The target is a creatininase family protein from Streptomyces: MSGVQWNRLTAAELRALAARDAVVLLPIGATEQHGPHLPTGVDDFLATEVCRRAAVLAAEHIGVVVTPSVPTGLSEHHMAFGGTLTLSLPTLHALLRDICRSVIRVGFSRILIVNGHGGNMTALNALTTELTAELSTPIAFASYFGAGREVVRDTLETQDGLMHA

The starting design is a 69-residue minibinder: MSSEELREAIIFLIEALGEALNDISPEELDDPFAADDDDPERAKDVREAFRRYLMRHKVFLEEIVEELQ

A model of the two together, with the target as the first chain:
């Protein structure tokens, strides 16, 4: 399973993927409390694992690689419970800019940020627009949670289960 | 690749992300929260909490296609 993860590929393998216009998946999660049973890293674990599995499926058809994740996101309103690590918005911006710029420098031009944390949503919408302009490269994001807008909306109105425990 | 080919690749990746999420379960993963745990009841509680958390998540990536156009 070593063919899809950036940190398990050689520089030559990464340059070959870039030369084939491979898409780069950049997972971003969070480090924040999720109640009494889930560890604080569950969103980072899921973002990484969802991307890895998706890349394995896709690699039979397209060039694709998954970077190391960004394991901490925007979690300010979880700070009171302990165990939460958060970034500021300017820090997240600079971090993503530096990672994306590094990816582009290898020769990639197709970056999809894969978001595993609801607290990142508004920021990523603005930041991907900003980064696209700053780096002259299309940078988009997608979230793998928030099943069907109509389904999520109904659930949010009746309980907070989709917002974490 | 052409812009049409890129768009199709991104759509395929969005669908693969959803498929990946639907296929994840605590029973299929090397669960770092439960593996080699000295407390089997805690490991079971963690795995069940993961299962419920996964079931709450579905991947609908409808917005990504429009951002790439």
């Amino acid at each position: 399973m070593s063919g899809v993860q950036w940190n398990r590929l050689t520089a030559a393998e990464l340059r070959a993927l870039a030369a084939r216009d491979a898409v780069v998946l950049l997972p971003i999660g969070a480090t924040e409390q999720h109640g009494p049973h889930l560890p604080t890293g569950v969103d980072d674990f899921l973002a990484t694992e969802v991307c890895r599995r998706a890349a394995v499926l896709a690699a039979e058809h397209i060039g694709v690689v998954v970077t190391p994740s960004v394991p901490t996101g925007l979690s300010e309103h979880h700070m009171a419970f302990g165990g939460t690590l958060t970034l500021s918005l300017p820090t997240l911006h600079a971090l993503l800019r530096d990672i994306c710029r590094s990816v582009i420098r290898v020769g990639f031009s197709r970056i999809l940020i894969v978001n595993g944390h609801g607290g990142n949503m508004t920021a990523l919408n603005a930041l991907t627009t900003e980064l696209t302009a700053e780096l002259s490269t299309p940078i988009a994001f997608a979230s793998y949670f928030g099943a069907g807008r109509e389904v999520v909306r109904d659930t949010l109105e009746t309980q907070d289960g989709l917002m974490h425990a | 690749m052409s812009s049409e080919e890129l768009r199709e690749a991104i759509i395929f990746l969005i669908e693969a992300l959803g498929e990946a999420l639907n296929d994840i379960s605590p029973e299929e993963l090397d669960d770092p929260f439960a593996a080699d745990d000295d407390d089997p009841e805690r490991a079971k509680d963690v795995r069940e909490a993961f299962r419920r958390y996964l079931m709450r998540h579905k991947v609908f990536l409808e917005e990504i296609v429009e951002e790439l156009q």

The site centres on a target helix carrying Phe45, Leu46, Val50, Ala54 and Leu57, with charged Glu49 and Arg53 alongside. Strand residues Val23, Leu25 and Val114 extend this nonpolar surface, and a loop supplies His37, Leu38 and Pro39. The binder lays its first helix against the target's helix and strands, its second against target Phe45, and its third along the loop and toward target Tyr144. All structures and binding outcomes described here come from computational prediction, and none has been measured.

Each mutant is built from the working design, the best so far, and compared with it. We begin with Met1His + Ile24Asp. Binder Met1 makes backbone hydrogen bonds to target Asp21 and Arg110, while Ile24 rests on target Glu49, Val50 and Arg53. The predicted effect on binding is a reduction, and no reliable bound structure emerges. Aspartate probably suits neither the nonpolar Val50 nor the acidic Glu49 of the target, though His1 may contribute.

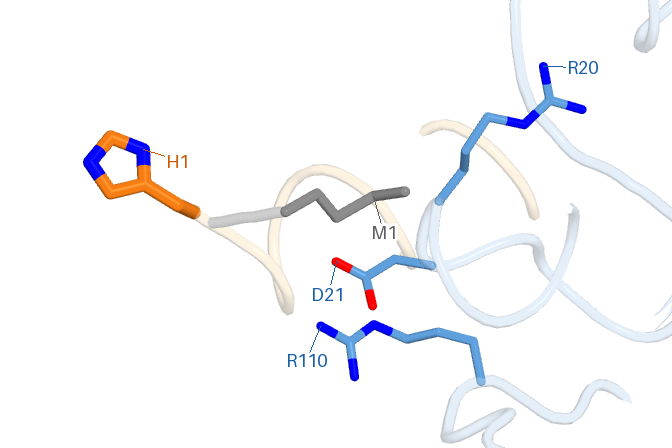
Met1His overlaid on the earlier pose, with the old side chain gray, the new one orange, and target Arg20, Asp21 and Arg110 blue. These views use one predicted model apiece and draw its polar contacts as dashes; only those that persist from model to model count as bonds in the text.

Glu63Asp + Ile64Leu alters the third helix, where Glu63 forms a salt bridge with target Arg149 and Ile64 has no regular partner. When you put these into the binder, predicted affinity holds. Both new residues only graze target Arg149, and Leu64 also brushes target Ser143, suggesting that the salt bridge is dispensable. A tie leaves the working design unchanged.

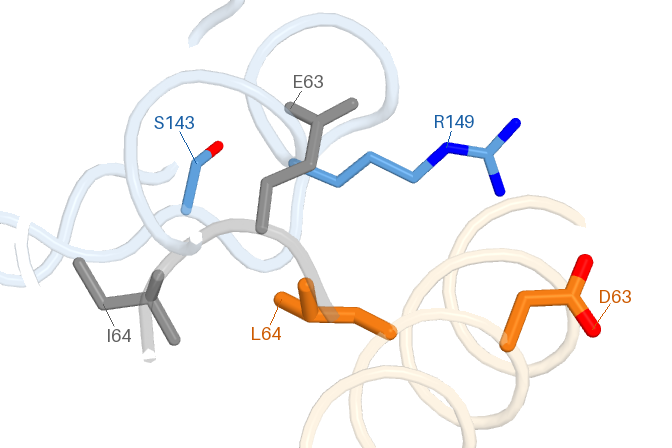
Glu63Asp + Ile64Leu near target Ser143 and Arg149, with the old binder overlaid on the new pose.

Leu17Ser + Phe50Tyr replaces a leucine nestled among target Val50, Cys51, Ala54 and Val114, and a phenylalanine lying on target Leu38 and Val42. With these installed, the design is expected to be an inferior binder, and its placement becomes uncertain. Both mutations bring a hydroxyl to a nonpolar surface, where it would likely lose water without gaining a hydrogen bond.

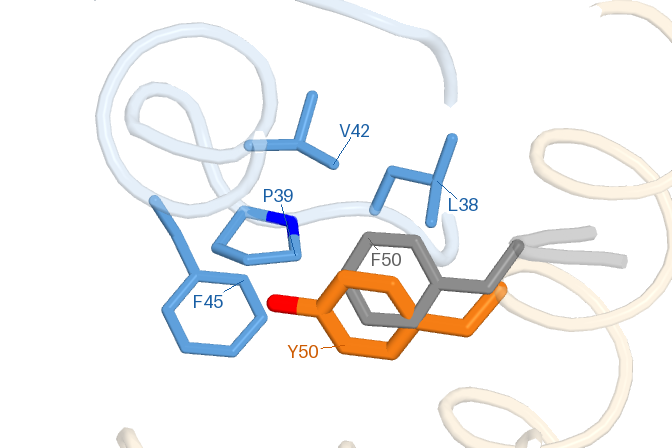
Phe50Tyr beside target Leu38, Pro39, Val42 and Phe45.

Now consider Asp23Glu + Pro32Leu + Tyr53Asp. Asp23 brushes target Arg53 and Pro32 sits on target Phe45. Tyr53 contacts target His34, Leu38 and Val42 and hydrogen-bonds to target Asp43. The computed effect is weaker binding, with no dependable pose. Tyr53Asp is the natural suspect, since it removes a ring and puts negative charge near a target carboxylate, but it is not tested alone.

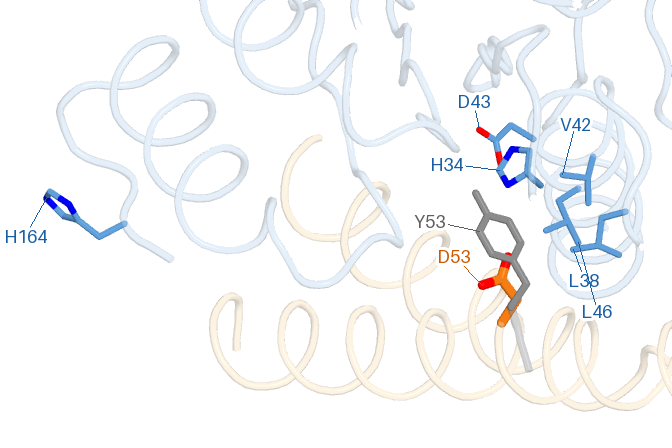
Tyr53Asp among target His34, Leu38, Val42 and Asp43.

In Leu13Glu + Glu62Phe, the original leucine fits among target Val23, Leu25, Ala58 and Ile62, whereas binder Glu62 makes no lasting contact. When you introduce the pair, modelled affinity falls, and the binder cannot be placed with confidence. Burying a charge among aliphatic side chains is costly, which makes Leu13Glu the likelier cause.

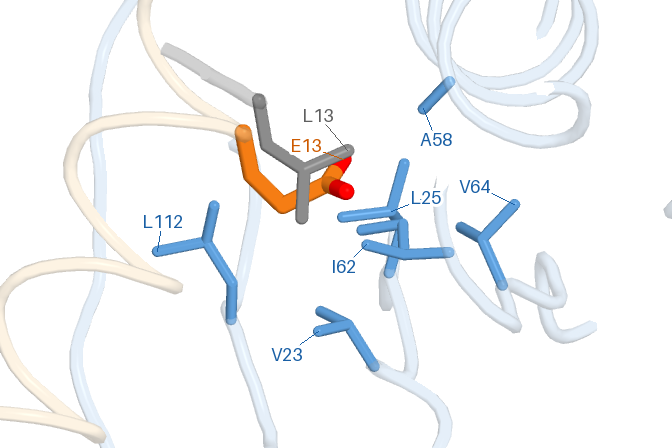
Leu13Glu with target Val23, Leu25, Ala58 and Ile62.

Asp45Arg + Lys58Gln reverses a charge that lies against target His37 and neutralizes a lysine with no consistent target partner. With both installed, the mutant is predicted to be an equivalent binder. Arg45 still meets target His37 and Gln58 stays free, so either charge seems acceptable at position 45 here. Added contacts from binder Ile11 to target Leu156 and binder Val46 to target Pro39 bring no evident benefit, and the mutant is set aside.

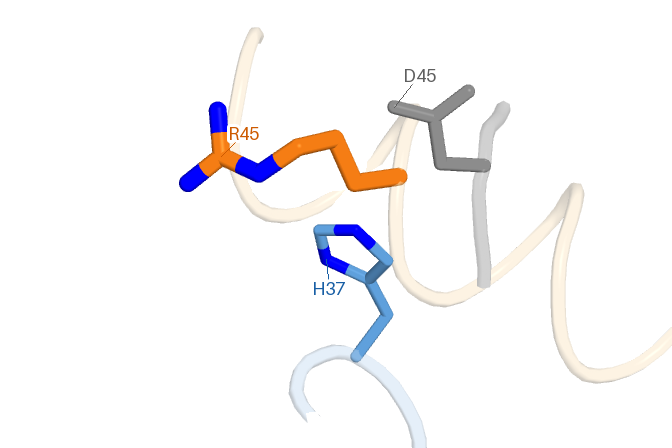
Asp45Arg next to target His37.

Arg56Asn + Glu67Trp changes two third-helix residues, neither steadily touching the target. Judged against the working design, the predicted effect is neutral. Trp67 now leans on target Arg149 and Arg153, while binder Tyr53 loses target His34. A large ring on flexible side chains at the rim may add little, and neither mutation is kept.

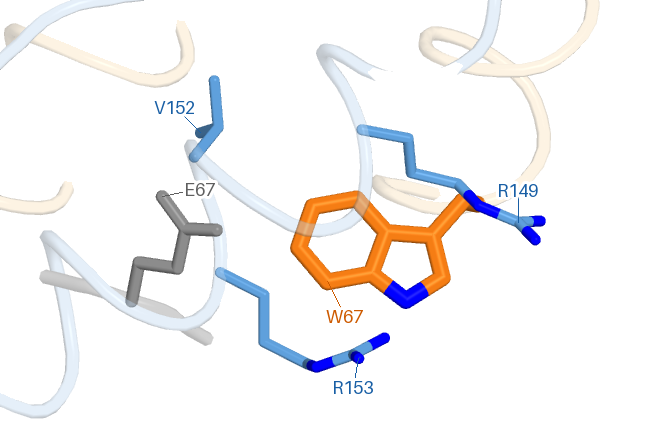
Glu67Trp near target Arg149, Val152 and Arg153, with the old binder overlaid on the new pose.

Leu17Asn + Leu29Gly + Glu62Tyr involves all three helices. Leu17 occupies the patch around target Val50 and Val114, Leu29 covers target Phe45, and Glu62 lacks a stable contact. When you make these mutations, expected affinity drops and no convincing complex forms. As with serine, a polar residue at position 17 probably fits poorly, although glycine also removes packing and may loosen the second helix.

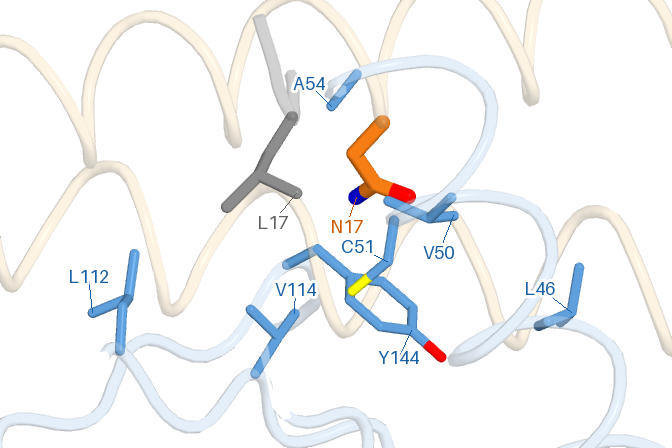
Leu17Asn overlaid on the earlier pose, among target Val50, Cys51, Ala54 and Val114.

Next comes Leu21Ser + His57Val + Ile64Met. Leu21 touches target Val50, His57 lies against target Phe145, and Ile64 has no firm partner. The mutant is modelled as a poorer binder, without a trustworthy pose. Shrinking two contacting side chains plausibly leaves gaps, but the three mutations cannot be separated.

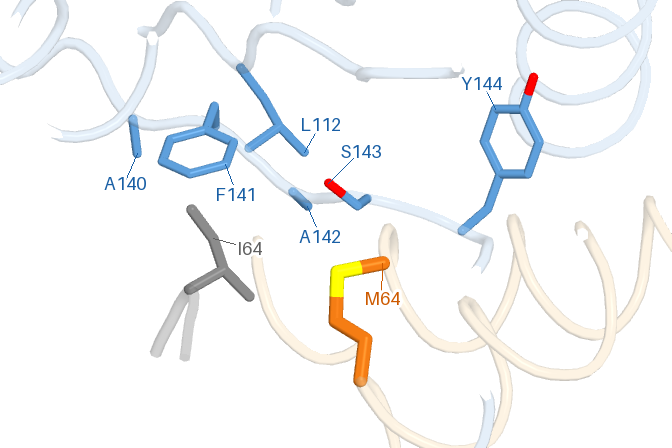
Ile64Met overlaid on the earlier pose, with target Leu112 and Ala140 through Tyr144.

Ile24Gln + Asp45Tyr revisits the loop isoleucine over target Glu49, Val50 and Arg53, and the aspartate by target His37. The effect on computed binding is a reduction, and the bound arrangement is unresolved. Both mutants with a polar residue at position 24 have now lost ground, which hints that it needs a hydrocarbon side chain, though each carries a second mutation.

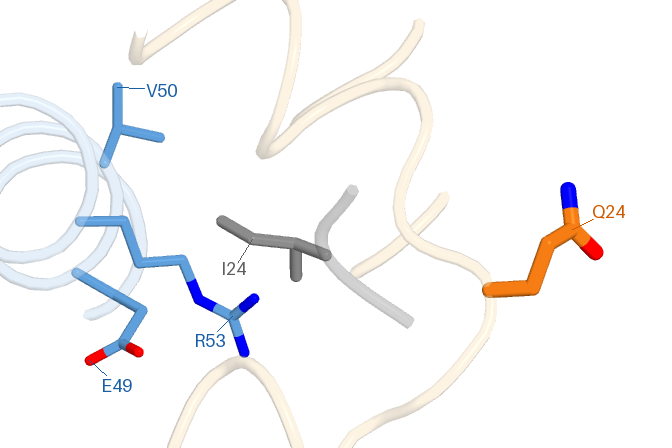
Ile24Gln overlaid on the earlier pose, beside target Glu49, Val50 and Arg53.

Ala16Val + Glu19Ala swaps two residues that touch target Leu57, with Ala16 also meeting target Ala54. When you put them in, predicted affinity stays level. Val16 keeps both partners, while Ala19 scarcely reaches the target. Among other shifts, binder Leu13 gains target Leu112 and binder Leu17 loses target Cys51. Position 16 appears to have spare room, but the working design stays as it is.

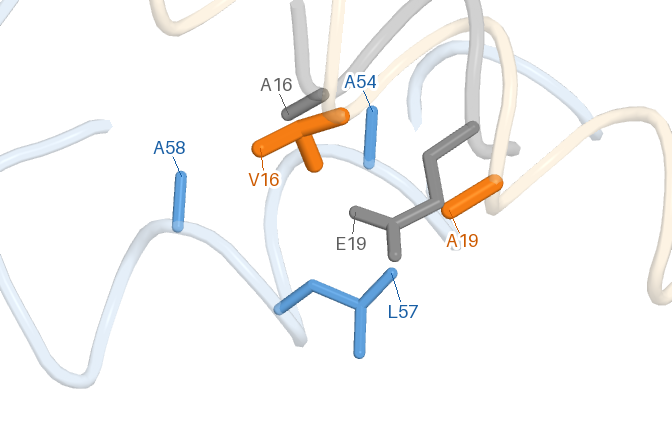
Ala16Val + Glu19Ala facing target Ala54, Leu57 and Ala58.

Met1Leu + Ala16Ser + Leu54Ala changes the methionine by target Asp21 and Arg110, the alanine on target Ala54 and Leu57, and a leucine on target Leu46. With these installed, the binder is predicted to be inferior and finds no well-defined position. Trimming binder Leu54 could weaken the interface or the binder's own core, but the other mutations remain possible causes.

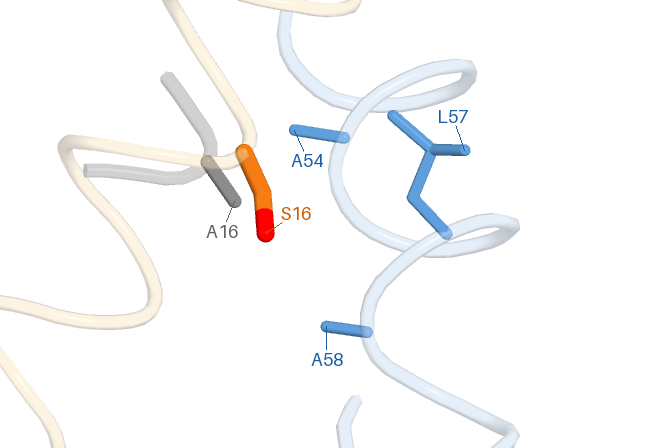
Ala16Ser facing target Ala54, Leu57 and Ala58.

Ala16Glu + Val46Ile puts a charge in place of that same alanine and enlarges a valine that skims target His37 and Leu38. The modelled effect is neutral, so neither is retained. Glu16 touches target Ala54 but not Leu57, Ile46 remains marginal, and small gains and losses occur elsewhere. Position 16 may be open enough for a long side chain to carry its charge into water.

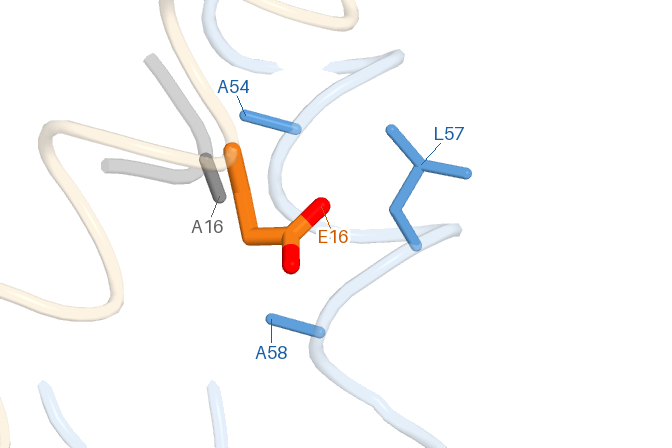
Ala16Glu facing target Ala54, Leu57 and Ala58.

Ala9Leu + Ala16Lys enlarges two first-helix alanines, one touching target Ile62 and the other target Ala54 and Leu57. When you put these into the binder, predicted affinity rises, and this mutant becomes the working design. Lys16 stretches across target Ala54, Leu57 and Ala58, while Leu9 only brushes target Ile62 and Arg110. Neighbours shift too: binder Phe12 picks up target Ile62, and binder Leu13 trades it for target Leu112. Lysine's hydrocarbon stem may cover the target helix while its charge stays solvated, but Leu9 could equally help by reseating the binder.

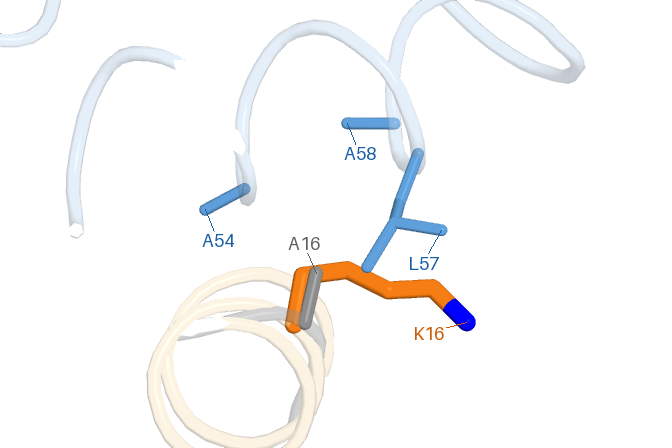
Ala16Lys facing target Ala54, Leu57 and Ala58.

On that background comes Ile10Phe + Ile64Leu + Leu68Ala. Ile10 just reaches target Ala140, and the other two have no persistent contacts. With all three installed, the mutant is expected to be a superior binder, and they are carried forward. Phe10 lies on target Leu112 and Ala140, Leu64 meets target Arg149 and Val152, and Ala68 remains unengaged. Since Ile64Leu was earlier part of a neutral pair, the ring filling space over the target's strands is an appealing explanation, though no mutant isolates it.

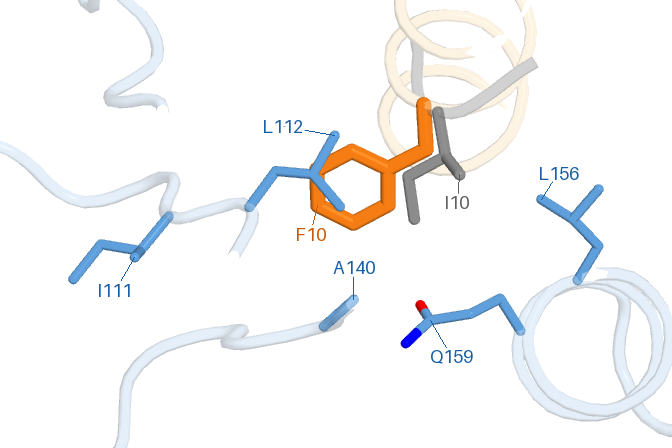
Ile10Phe with target Ile111, Leu112, Ala140, Leu156 and Gln159.

Glu28Asp + Pro32Glu alters the second helix. Glu28 lightly touches target Arg53, and Pro32 has no steady contact in the current working design. The predicted effect on binding is an improvement, and both are adopted. Asp28 forms a salt bridge with target Arg53, Glu32 rests against target Phe45, and binder Ile24 gains target Leu46. The shorter acid may position its charge better, while removing proline may let the helix settle. Either or both could matter.

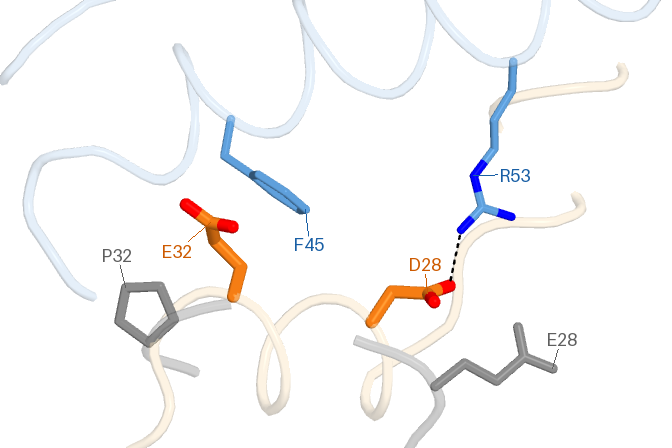
Glu28Asp + Pro32Glu near target Phe45 and Arg53, with the old binder overlaid on the new pose.

Asp45Arg + Arg56Glu reverses two charges, the first against target His37 and the second without a regular target partner. When you make the exchange, computed affinity falls, and the mutant is discarded. Arg45 keeps its contact and Glu56 gains none. Elsewhere, among other changes, binder Leu21 loses target Leu46 and binder Phe50 moves from target Pro39 to Phe45. Asp45Arg was tolerated earlier, so Arg56Glu or the new background may be responsible; the contacts do not settle it.

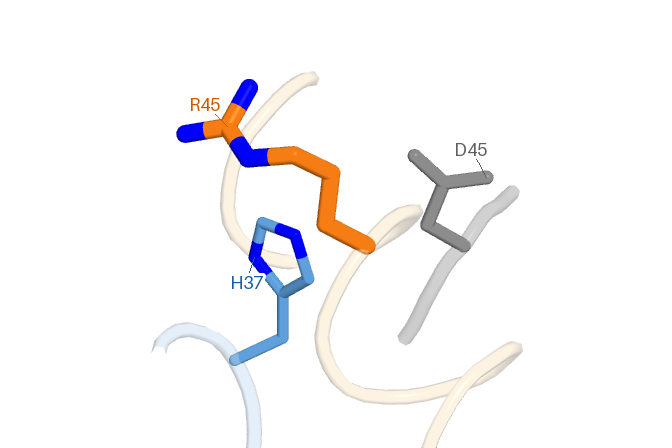
Asp45Arg next to target His37.

The best design overall carries Ala9Leu + Ile10Phe + Ala16Lys + Glu28Asp + Pro32Glu + Ile64Leu + Leu68Ala. It is predicted to bind far better than the starting design, with a confidently modelled interface.

Its sequence is: MSSEELRELFIFLIEKLGEALNDISPEDLDDEFAADDDDPERAKDVREAFRRYLMRHKVFLEELVEEAQ

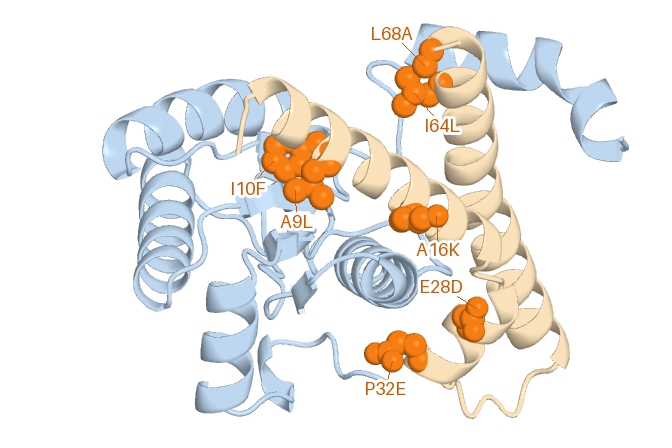
The whole final complex, with the target pale blue, the binder pale orange and side chains that differ from the start as orange spheres.

For this target, the predictions favor a continuous nonpolar face. Binder Leu13, Leu17, Leu21 and Ile24 cover the surface running from target Val23 and Leu112 to Val50 and Leu46, with small Ala20 close against the target helix. Binder Leu29 and Phe33 cover target Phe45, while binder Phe50 and Tyr53 meet target Leu38, the tyrosine also hydrogen-bonding to target Asp43.

Around that core, the favored combinations place leucine at binder position 9, an aromatic ring at 10, lysine at 16, a short acid at 28 to pair with target Arg53, and glutamate at 32. These arrived in groups, so their individual worth is uncertain. The predictions argue against polar or charged replacements at binder positions 13, 17, 21 and 24, and against stripping bulk from 29, 53 or 54, again on the evidence of combined mutations. Extra contacts at the rim, such as those of a tryptophan at 67, do not necessarily raise predicted affinity.